# Editing a nanobody against a TetR family regulator

The target is a TetR family transcriptional regulator, or possibly one domain of it. The binding site is largely helical, with a hydrophobic patch bordered by acidic side chains and a loop. The binder is a nanobody of 112 residues, and both chains are numbered sequentially rather than by an antibody scheme.

Target sequence: MKALIDEQLNEALQRVRSPEHGSTARDLVDTVAEGTPEAIMAWLRRTSDNWPAIRPIIRIGRDASVVDPDLPDLVERWLEEAISDIEDGLTAAGRLAPHQRHFRGVLAMSQLDYVAQHWDHADWKLDREQMLEELGASWVRLLT

Starting nanobody: EVQLVESGGGLVQAGGSLRLSCVASGINANLYFMAWYRQPPGNERDWVATIFGRLTVYADSVKGRFTVSRDNAKNTLYLQMNSLEPEDTATYYCWDIFRDIWGQGTLVTVSS

In silico complex, binder last:
Amino acid sequence: MKALIDEQLNEALQRVRSPEHGSTARDLVDTVAEGTPEAIMAWLRRTSDNWPAIRPIIRIGRDASVVDPDLPDLVERWLEEAISDIEDGLTAAGRLAPHQRHFRGVLAMSQLDYVAQHWDHADWKLDREQMLEELGASWVRLLT
Amino acid sequence: EVQLVESGGGLVQAGGSLRLSCVASGINANLYFMAWYRQPPGNERDWVATIFGRLTVYADSVKGRFTVSRDNAKNTLYLQMNSLEPEDTATYYCWDIFRDIWGQGTLVTVSS
């Protein structure tokens, strides 16, 4: 079991590379603190460049963590960290009531996680740019 | 805010060894999904190694000579470089894959 899981993950890990234009000028905390549509869209476009390479690792790793206690659910840890980053950005900007900030992060990340997971096989009748524009508009409403 | 700081670079003779460190700071920092890259002078950044939890994969050019490890208590990722060659001369960077953030790099020069 572990040897087969390791082989599948190793193969997927070999494909993960920084995007060709992978300079990230602004992290998620700073993106949310600025809170402009332009900053949010820029962050979403750059992050989405990495989704095709990362998605197989997320899928295999999450399934494997159910049966392999030595391979923790790193995706769940990542989601928790991103939600906290959004909350930190909202706090830095003094935006939204304190009790709303964490849950707005939960909503924003649930949208992103679902879209990223279904990106390559869903038929949503939208192209990539249109989908990112819809996700970005939703994030603007959630986080501003 | 998570920040990454590389250190441990320097001048070393061919055949020597060097250990690089990448220290992550921030309340939400972790080092479970990270990569090492290097940028030789006048060239683009090349992938060196990736770590995901307990798993590590390496570029063919460094396999068997370089080892990635993690010290969770110190929130530090290491790159142990053995049997160094002049072609290993580069600025070395760590990359937080999920956050898509980089450190500022540490220079390694391998002479002779």

The structures and binding effects described here may be plausible, but all are computed and none is measured.

At the start, the nanobody's Phe33, Phe52 and Phe98 cover the patch, which includes the target's Leu9, Leu13, Ile54, Ile57, Leu74 and Trp78. Nanobody Arg54 and Arg99 pair with acidic residues nearby. Each mutant is built on and compared with the best design so far, called the reference, which is initially the starting nanobody. All edits are to the nanobody.

## Y32W+F52I

Y32W+F52I likely disfavors complex formation, and strongly. In the reference, Tyr32 in CDR1 rests on the target's Leu74 and Arg77, while Phe52 in CDR2 spans Leu9, Leu13, Ile57 and Leu74. The mutant has no reliable pose. Tryptophan may crowd its site, or isoleucine may cover too little of the patch.

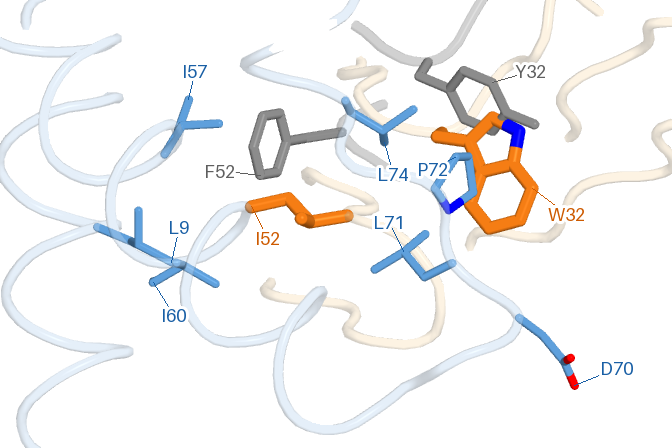
F52I and Y32W near target Leu9, Ile57 and Leu74, with old side chains gray, new ones orange and target residues blue. The close-ups each come from a single predicted structure, whose polar contacts are dashed; the text counts only contacts that most of the models share.

## G53R+D100G

For G53R+D100G, the predicted result is a large loss relative to the reference. Gly53 in CDR2 only grazes the target's Leu74, and Asp100 in CDR3 has no steady partner. No dependable complex emerges to explain the loss, although adding or removing glycine can change how a loop bends.

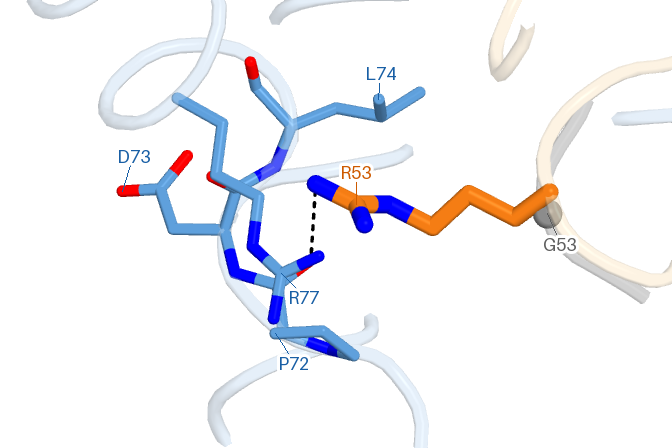
G53R beside target Asp73, Leu74 and Arg77.

## V57I+Y58F

Put simply, V57I+Y58F is expected to make the nanobody stick far less tightly. In CDR2, Val57 sits against the target's Asn10, Leu13 and Gln14, and Tyr58 just brushes Gln14. Adding a carbon and removing a hydroxyl are modest changes, yet the mutant cannot be placed with confidence, and the contacts do not say why.

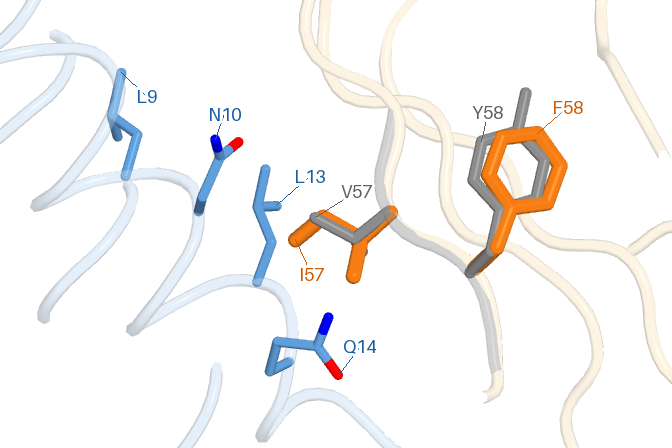
V57I+Y58F, overlaid on the reference pose, near target Asn10, Leu13 and Gln14.

## D100T+I101L

D100T+I101L is predicted to weigh heavily against complex formation. Both CDR3 positions are peripheral: Asp100 lacks a consistent contact, and Ile101 hardly reaches the target's Asp27. The mutant's pose is unresolved, so an effect on loop shape is only a guess.

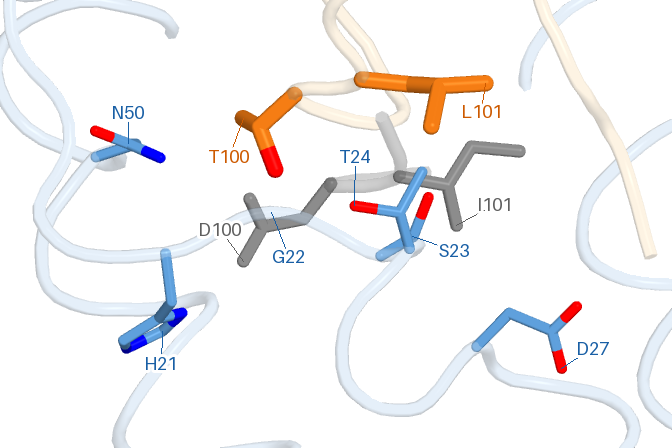
D100T+I101L near target Thr24, Asp27 and Asn50.

## F52L+D100N

When binding is modelled for F52L+D100N, the result is a loss against the reference. Leu52 keeps the target's Ile57 and Leu74 but gives up Leu9 and Leu13. Asn100 gains hydrogen bonds to the target's Arg46 and Asn50. The pose shifts, and nanobody Phe33 loses Leu13 and Ile57. The new polar contacts apparently fail to make up for the thinner hydrophobic packing.

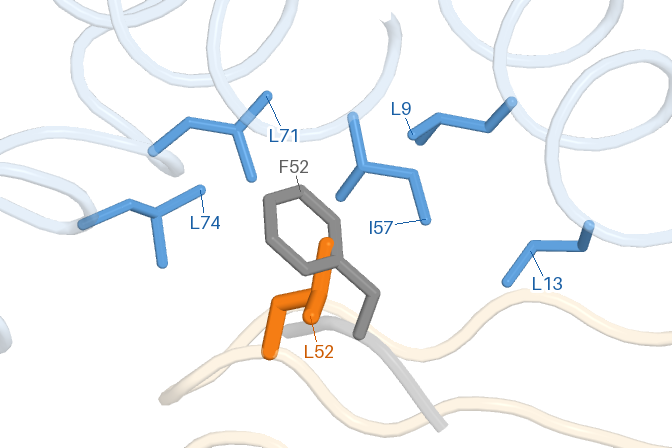
F52L among target Leu9, Leu13, Ile57 and Leu74.

## R54H+D100H

In short, R54H+D100H is predicted to loosen the nanobody's grip greatly. Arg54 in CDR2 forms salt bridges with the target's Asp6 and Asp68, which a shorter, mostly neutral histidine would struggle to keep. No convincing pose is found, so the role of His100 is unclear.

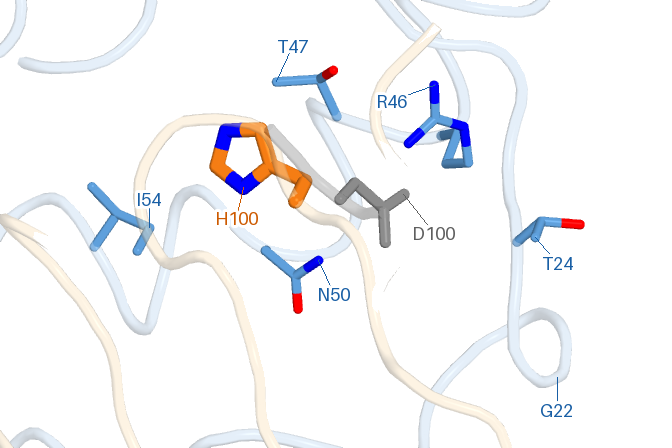
D100H near target Arg46, Thr47 and Asn50.

## Y32F+F52V

Y32F+F52V likely disfavors complex formation. Phe32 preserves the tyrosine's packing on the target's Leu74 and Arg77, whereas Val52 retains only Leu74. The nanobody moves, and its Phe33 comes away from Leu13. As with isoleucine and leucine, a smaller aliphatic side chain at 52 may be a poor substitute for a broad ring, though each comes with a second edit.

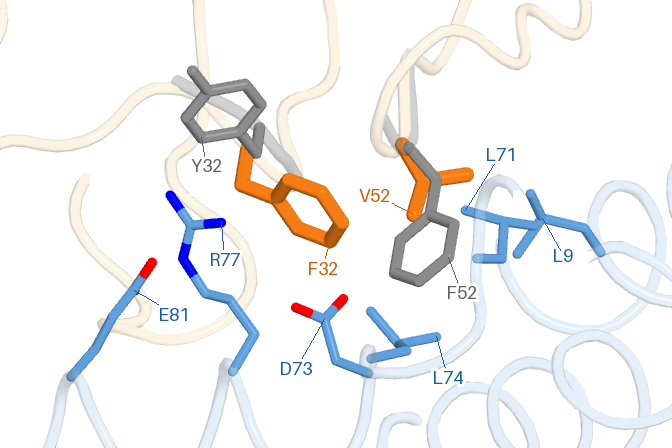
F52V and Y32F near target Leu9, Leu74 and Arg77, with the reference overlaid on the mutant's pose.

## N28H+D100L

Computed binding for N28H+D100L falls far below that of the reference. Asn28 in CDR1 touches the target's Glu81 and hydrogen-bonds to Asp85; His28 instead touches Ser84 and bonds to Asp88. Leu100 gains packing on the target's Arg46, Thr47 and Asn50, while nanobody Trp47 and Leu55 lose Arg17 and Asp6, respectively. These trades do not readily explain so large a drop.

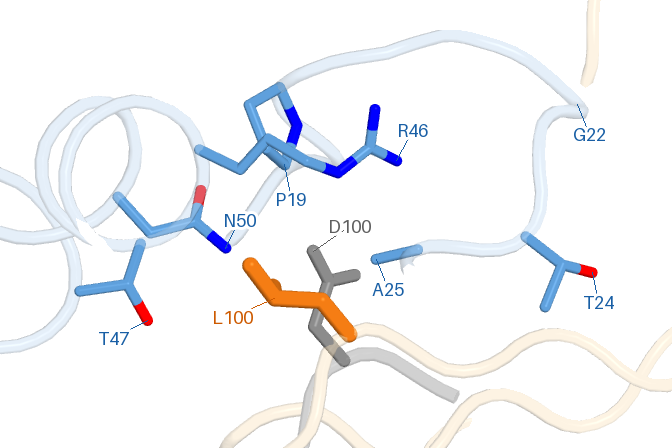
D100L beside target Arg46, Thr47 and Asn50.

## F33V+Y58W

Put simply, F33V+Y58W is expected to make the nanobody stick more tightly. In CDR1, Phe33 lies against the target's Leu13, Ile54 and Ile57, whereas Val33 touches Leu74. Trp58, like the tyrosine before it, only skims Gln14.

Elsewhere, nanobody Thr50 reaches Leu13, Phe52 reaches Leu71, and Asp100 forms a backbone hydrogen bond with Ala25, although Leu55 loses Asp6. Removing a bulky ring may let its neighbors settle closer, but neither edit is tested alone. This mutant becomes the reference, and both edits carry forward.

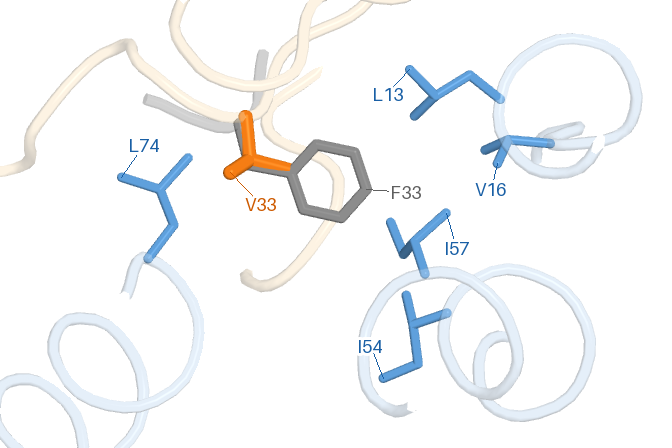
F33V near target Leu13, Ile54, Ile57 and Leu74.

## F52Y+L55F

F52Y+L55F likely favors complex formation. Tyr52 loses the target's Ile57 but keeps Leu9, Leu13, Gly61, Leu71 and Leu74. Nearby in CDR2, Leu55 touches Leu9 and Leu13, while Phe55 spreads across Asp6, Leu9, Asn10 and Leu71.

The pair plausibly preserves aromatic cover of the patch while extending it along the edge, though the credit cannot be divided. This mutant is the new reference, carrying F33V, F52Y, L55F and Y58W.

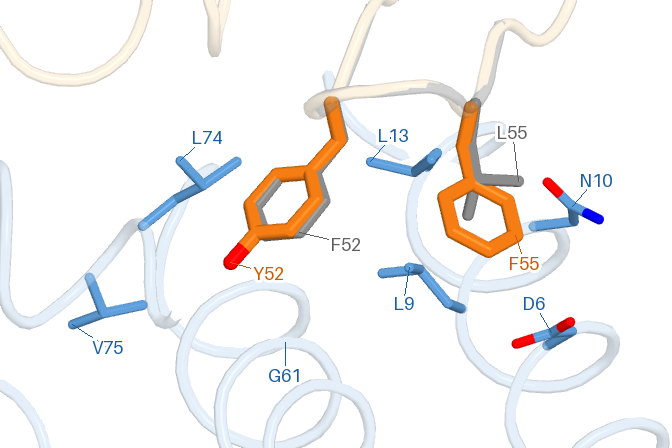
F52Y+L55F near target Asp6, Leu9, Asn10, Leu13 and Leu74.

## I97L+I101V

The binding prediction for I97L+I101V shows a steep loss. In the reference's CDR3, Ile97 packs against the target's Val16 and makes a backbone hydrogen bond to Asn50, while Ile101 now rests on Thr24. The mutant lacks a trustworthy pose. Both replacements stay hydrophobic, so branching or length may matter here.

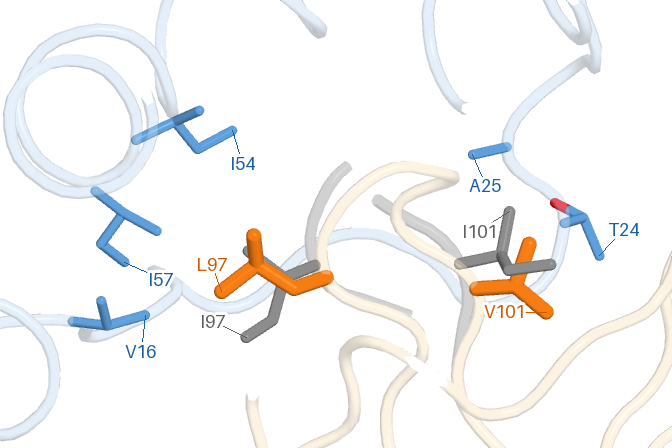
I97L+I101V near target Val16, Thr24 and Ile54.

## F55P+R99P

In plain terms, F55P+R99P is predicted to leave the nanobody holding on far more weakly. It removes the ring lying over the target's Leu9 and Leu71, along with the CDR3 arginine that bridges to Glu81 and Asp85. Proline also restricts the backbone and lacks an amide hydrogen. No credible pose emerges to separate these possible causes.

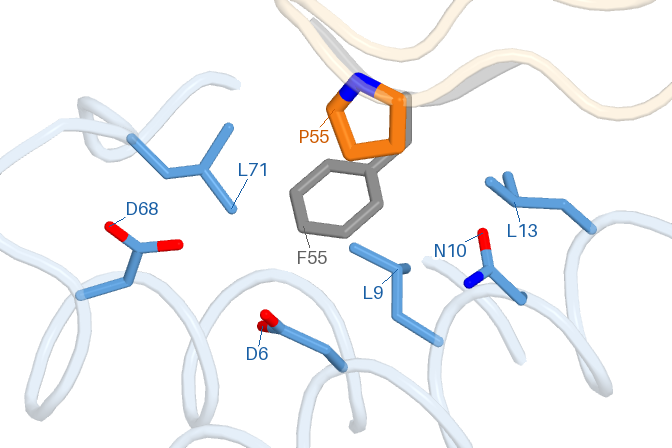
F55P, overlaid on the reference pose, near target Asp6, Leu9, Asn10 and Leu71.

## Y32M+V57L

Y32M+V57L likely hinders complex formation severely. Methionine replaces a rigid ring on the target's Leu74 with a flexible chain, and leucine adds bulk where Val57 meets Asn10, Leu13 and Gln14. The mutant's placement is uncertain. Together with the earlier V57I, this hints at limited room at 57.

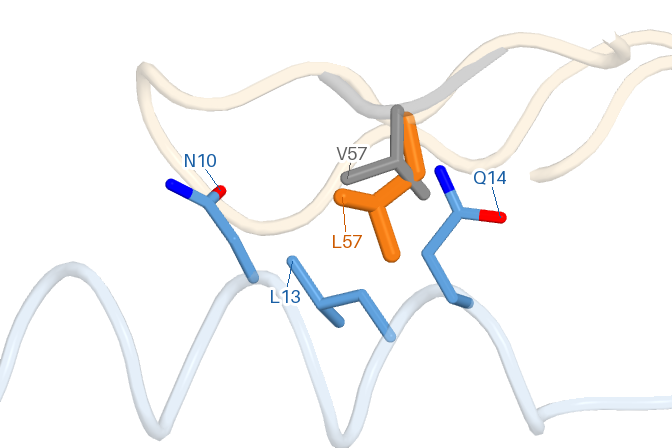
V57L, overlaid on the reference pose, beside target Asn10, Leu13 and Gln14.

## G53D+V57K

Modelled binding of G53D+V57K shows a large loss relative to the reference. Asp53 forms a salt bridge with the target's Arg77, where glycine merely grazed Leu71 and Leu74. Lys57 bridges to Asp6 in place of valine's packing on Asn10, Leu13 and Gln14. The pose shifts, and nanobody Asn28 loses its hydrogen bonds to Asp85 and Asp88. New charge pairs seem not to repay the disturbed fit.

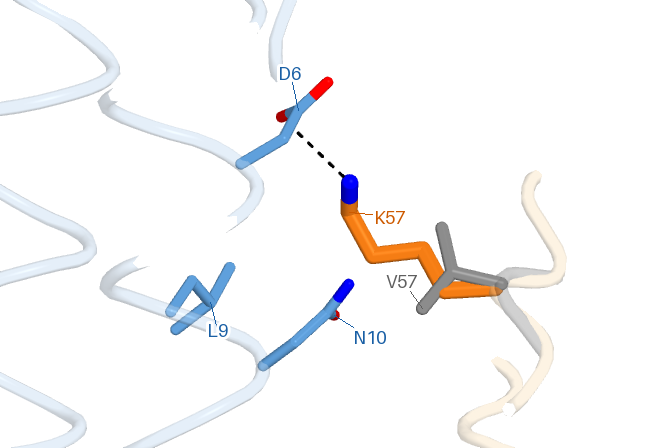
V57K near target Asp6, Leu9 and Asn10, with the reference overlaid on the mutant's pose.

## Y52F+F98L

Put simply, Y52F+F98L is expected to make the nanobody stick much less tightly. Phe52 keeps most of the tyrosine's contacts, exchanging the target's Leu71 for Ile57. In CDR3, Phe98 reaches Ile54, Ile57, Ile58, Val75 and Trp78, but Leu98 retains only Trp78. Nanobody Asp100 also loses a salt bridge with Arg46.

Since earlier references accommodate Phe52, underfilling the hydrophobic site at 98 is the likelier cause, although that edit is not isolated.

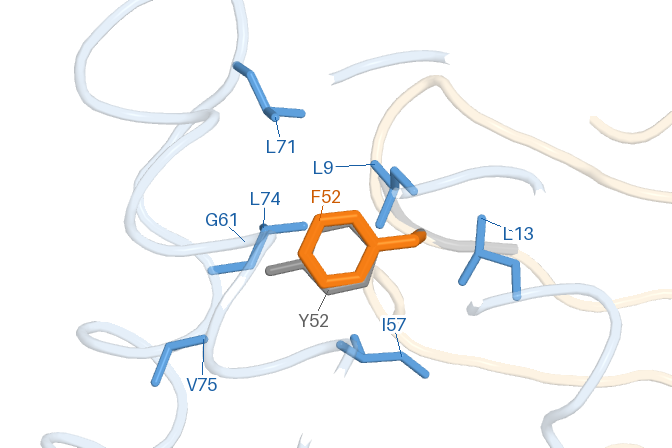
Y52F among target Leu9, Leu13, Ile57, Leu71 and Leu74.

## Y32R+R54Y

Y32R+R54Y is predicted to disfavor complex formation sharply. Arg32 leaves the target's Leu74 to lie against Glu81. Tyr54 finds no lasting partner, forfeiting the salt bridges to Asp6 and Asp68, though it also avoids a like charge at Lys2. The pose changes, and nanobody Val33 loses Leu74 too. As with R54H, losing the positive charge at 54 may contribute.

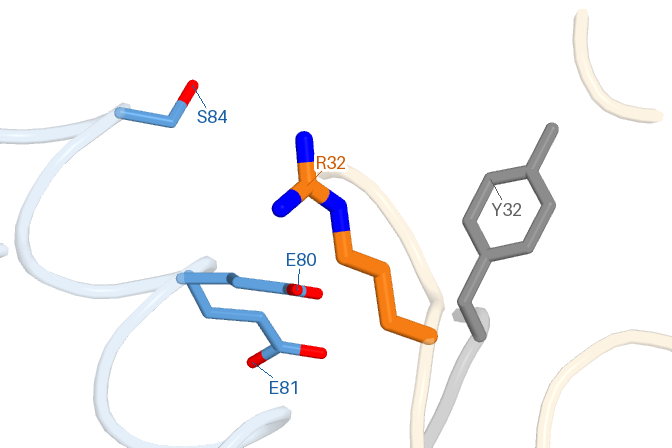
Y32R near target Glu80, Glu81 and Ser84, with the reference overlaid on the mutant's pose.

## Y52H+F98A

For Y52H+F98A, predicted binding is far poorer than the reference's. Histidine brings a smaller, more polar ring to the target's Leu9, Leu13 and Leu74, and alanine removes the ring that meets Ile58 and Trp78. No clear pose remains, consistent with weakening both main hydrophobic anchors at once.

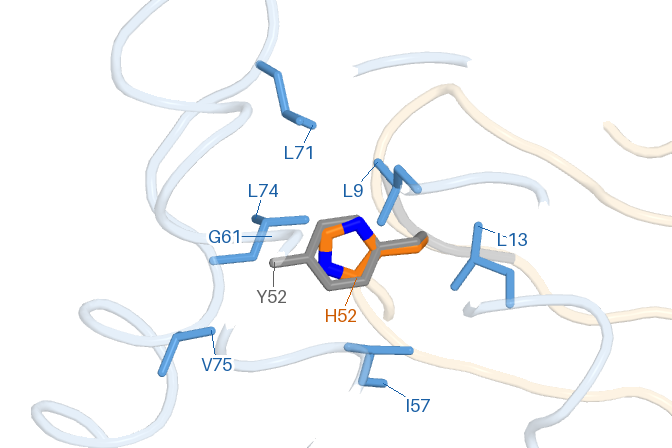
Y52H, overlaid on the reference pose, among target Leu9, Leu13, Leu71 and Leu74.

## The resulting design

The best design overall carries F33V+F52Y+L55F+Y58W. It is predicted to bind far better than the starting nanobody, with moderate confidence in the modelled interface.

Final nanobody: EVQLVESGGGLVQAGGSLRLSCVASGINANLYVMAWYRQPPGNERDWVATIYGRFTVWADSVKGRFTVSRDNAKNTLYLQMNSLEPEDTATYYCWDIFRDIWGQGTLVTVSS

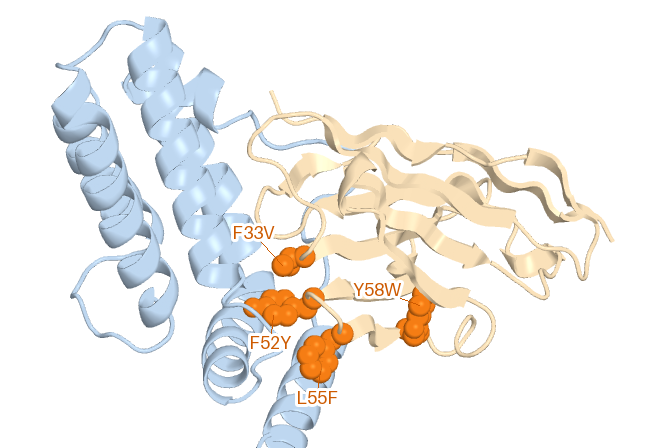
The whole final complex, with the target pale blue, the nanobody pale orange and side chains that differ from the start as orange spheres.

## What this target wants from a binder

The predictions favor broad aromatic side chains on the hydrophobic patch. Nanobody Tyr52 covers the target's Leu9, Leu13, Leu71 and Leu74, Phe55 extends that cover toward Asn10, and Phe98 meets Ile54, Ile57, Ile58, Val75 and Trp78. Bulk is not favored everywhere: the best design has compact valines at 33 and 57. It also keeps Tyr32, Gly53, Ile97 and Ile101, and carries Trp58, whose contribution is unexplained.

At the acidic rim, the predictions favor keeping nanobody Arg54 opposite Asp6 and Asp68, Arg99 opposite Glu81 and Asp85, and Asn28 and Asn30 as hydrogen-bond partners. Nanobody Asp100 pairs with the target's Arg46, while Tyr37, Trp47, Trp95 and Trp102 hold the loop around Arg17 and Ser18.

The predictions argue against shrinking the rings at 52 and 98, enlarging 53 or 57, replacing Asp100 or the interface arginines, and trading packing for new salt bridges. Because every mutant combines edits, each single-position preference remains an inference.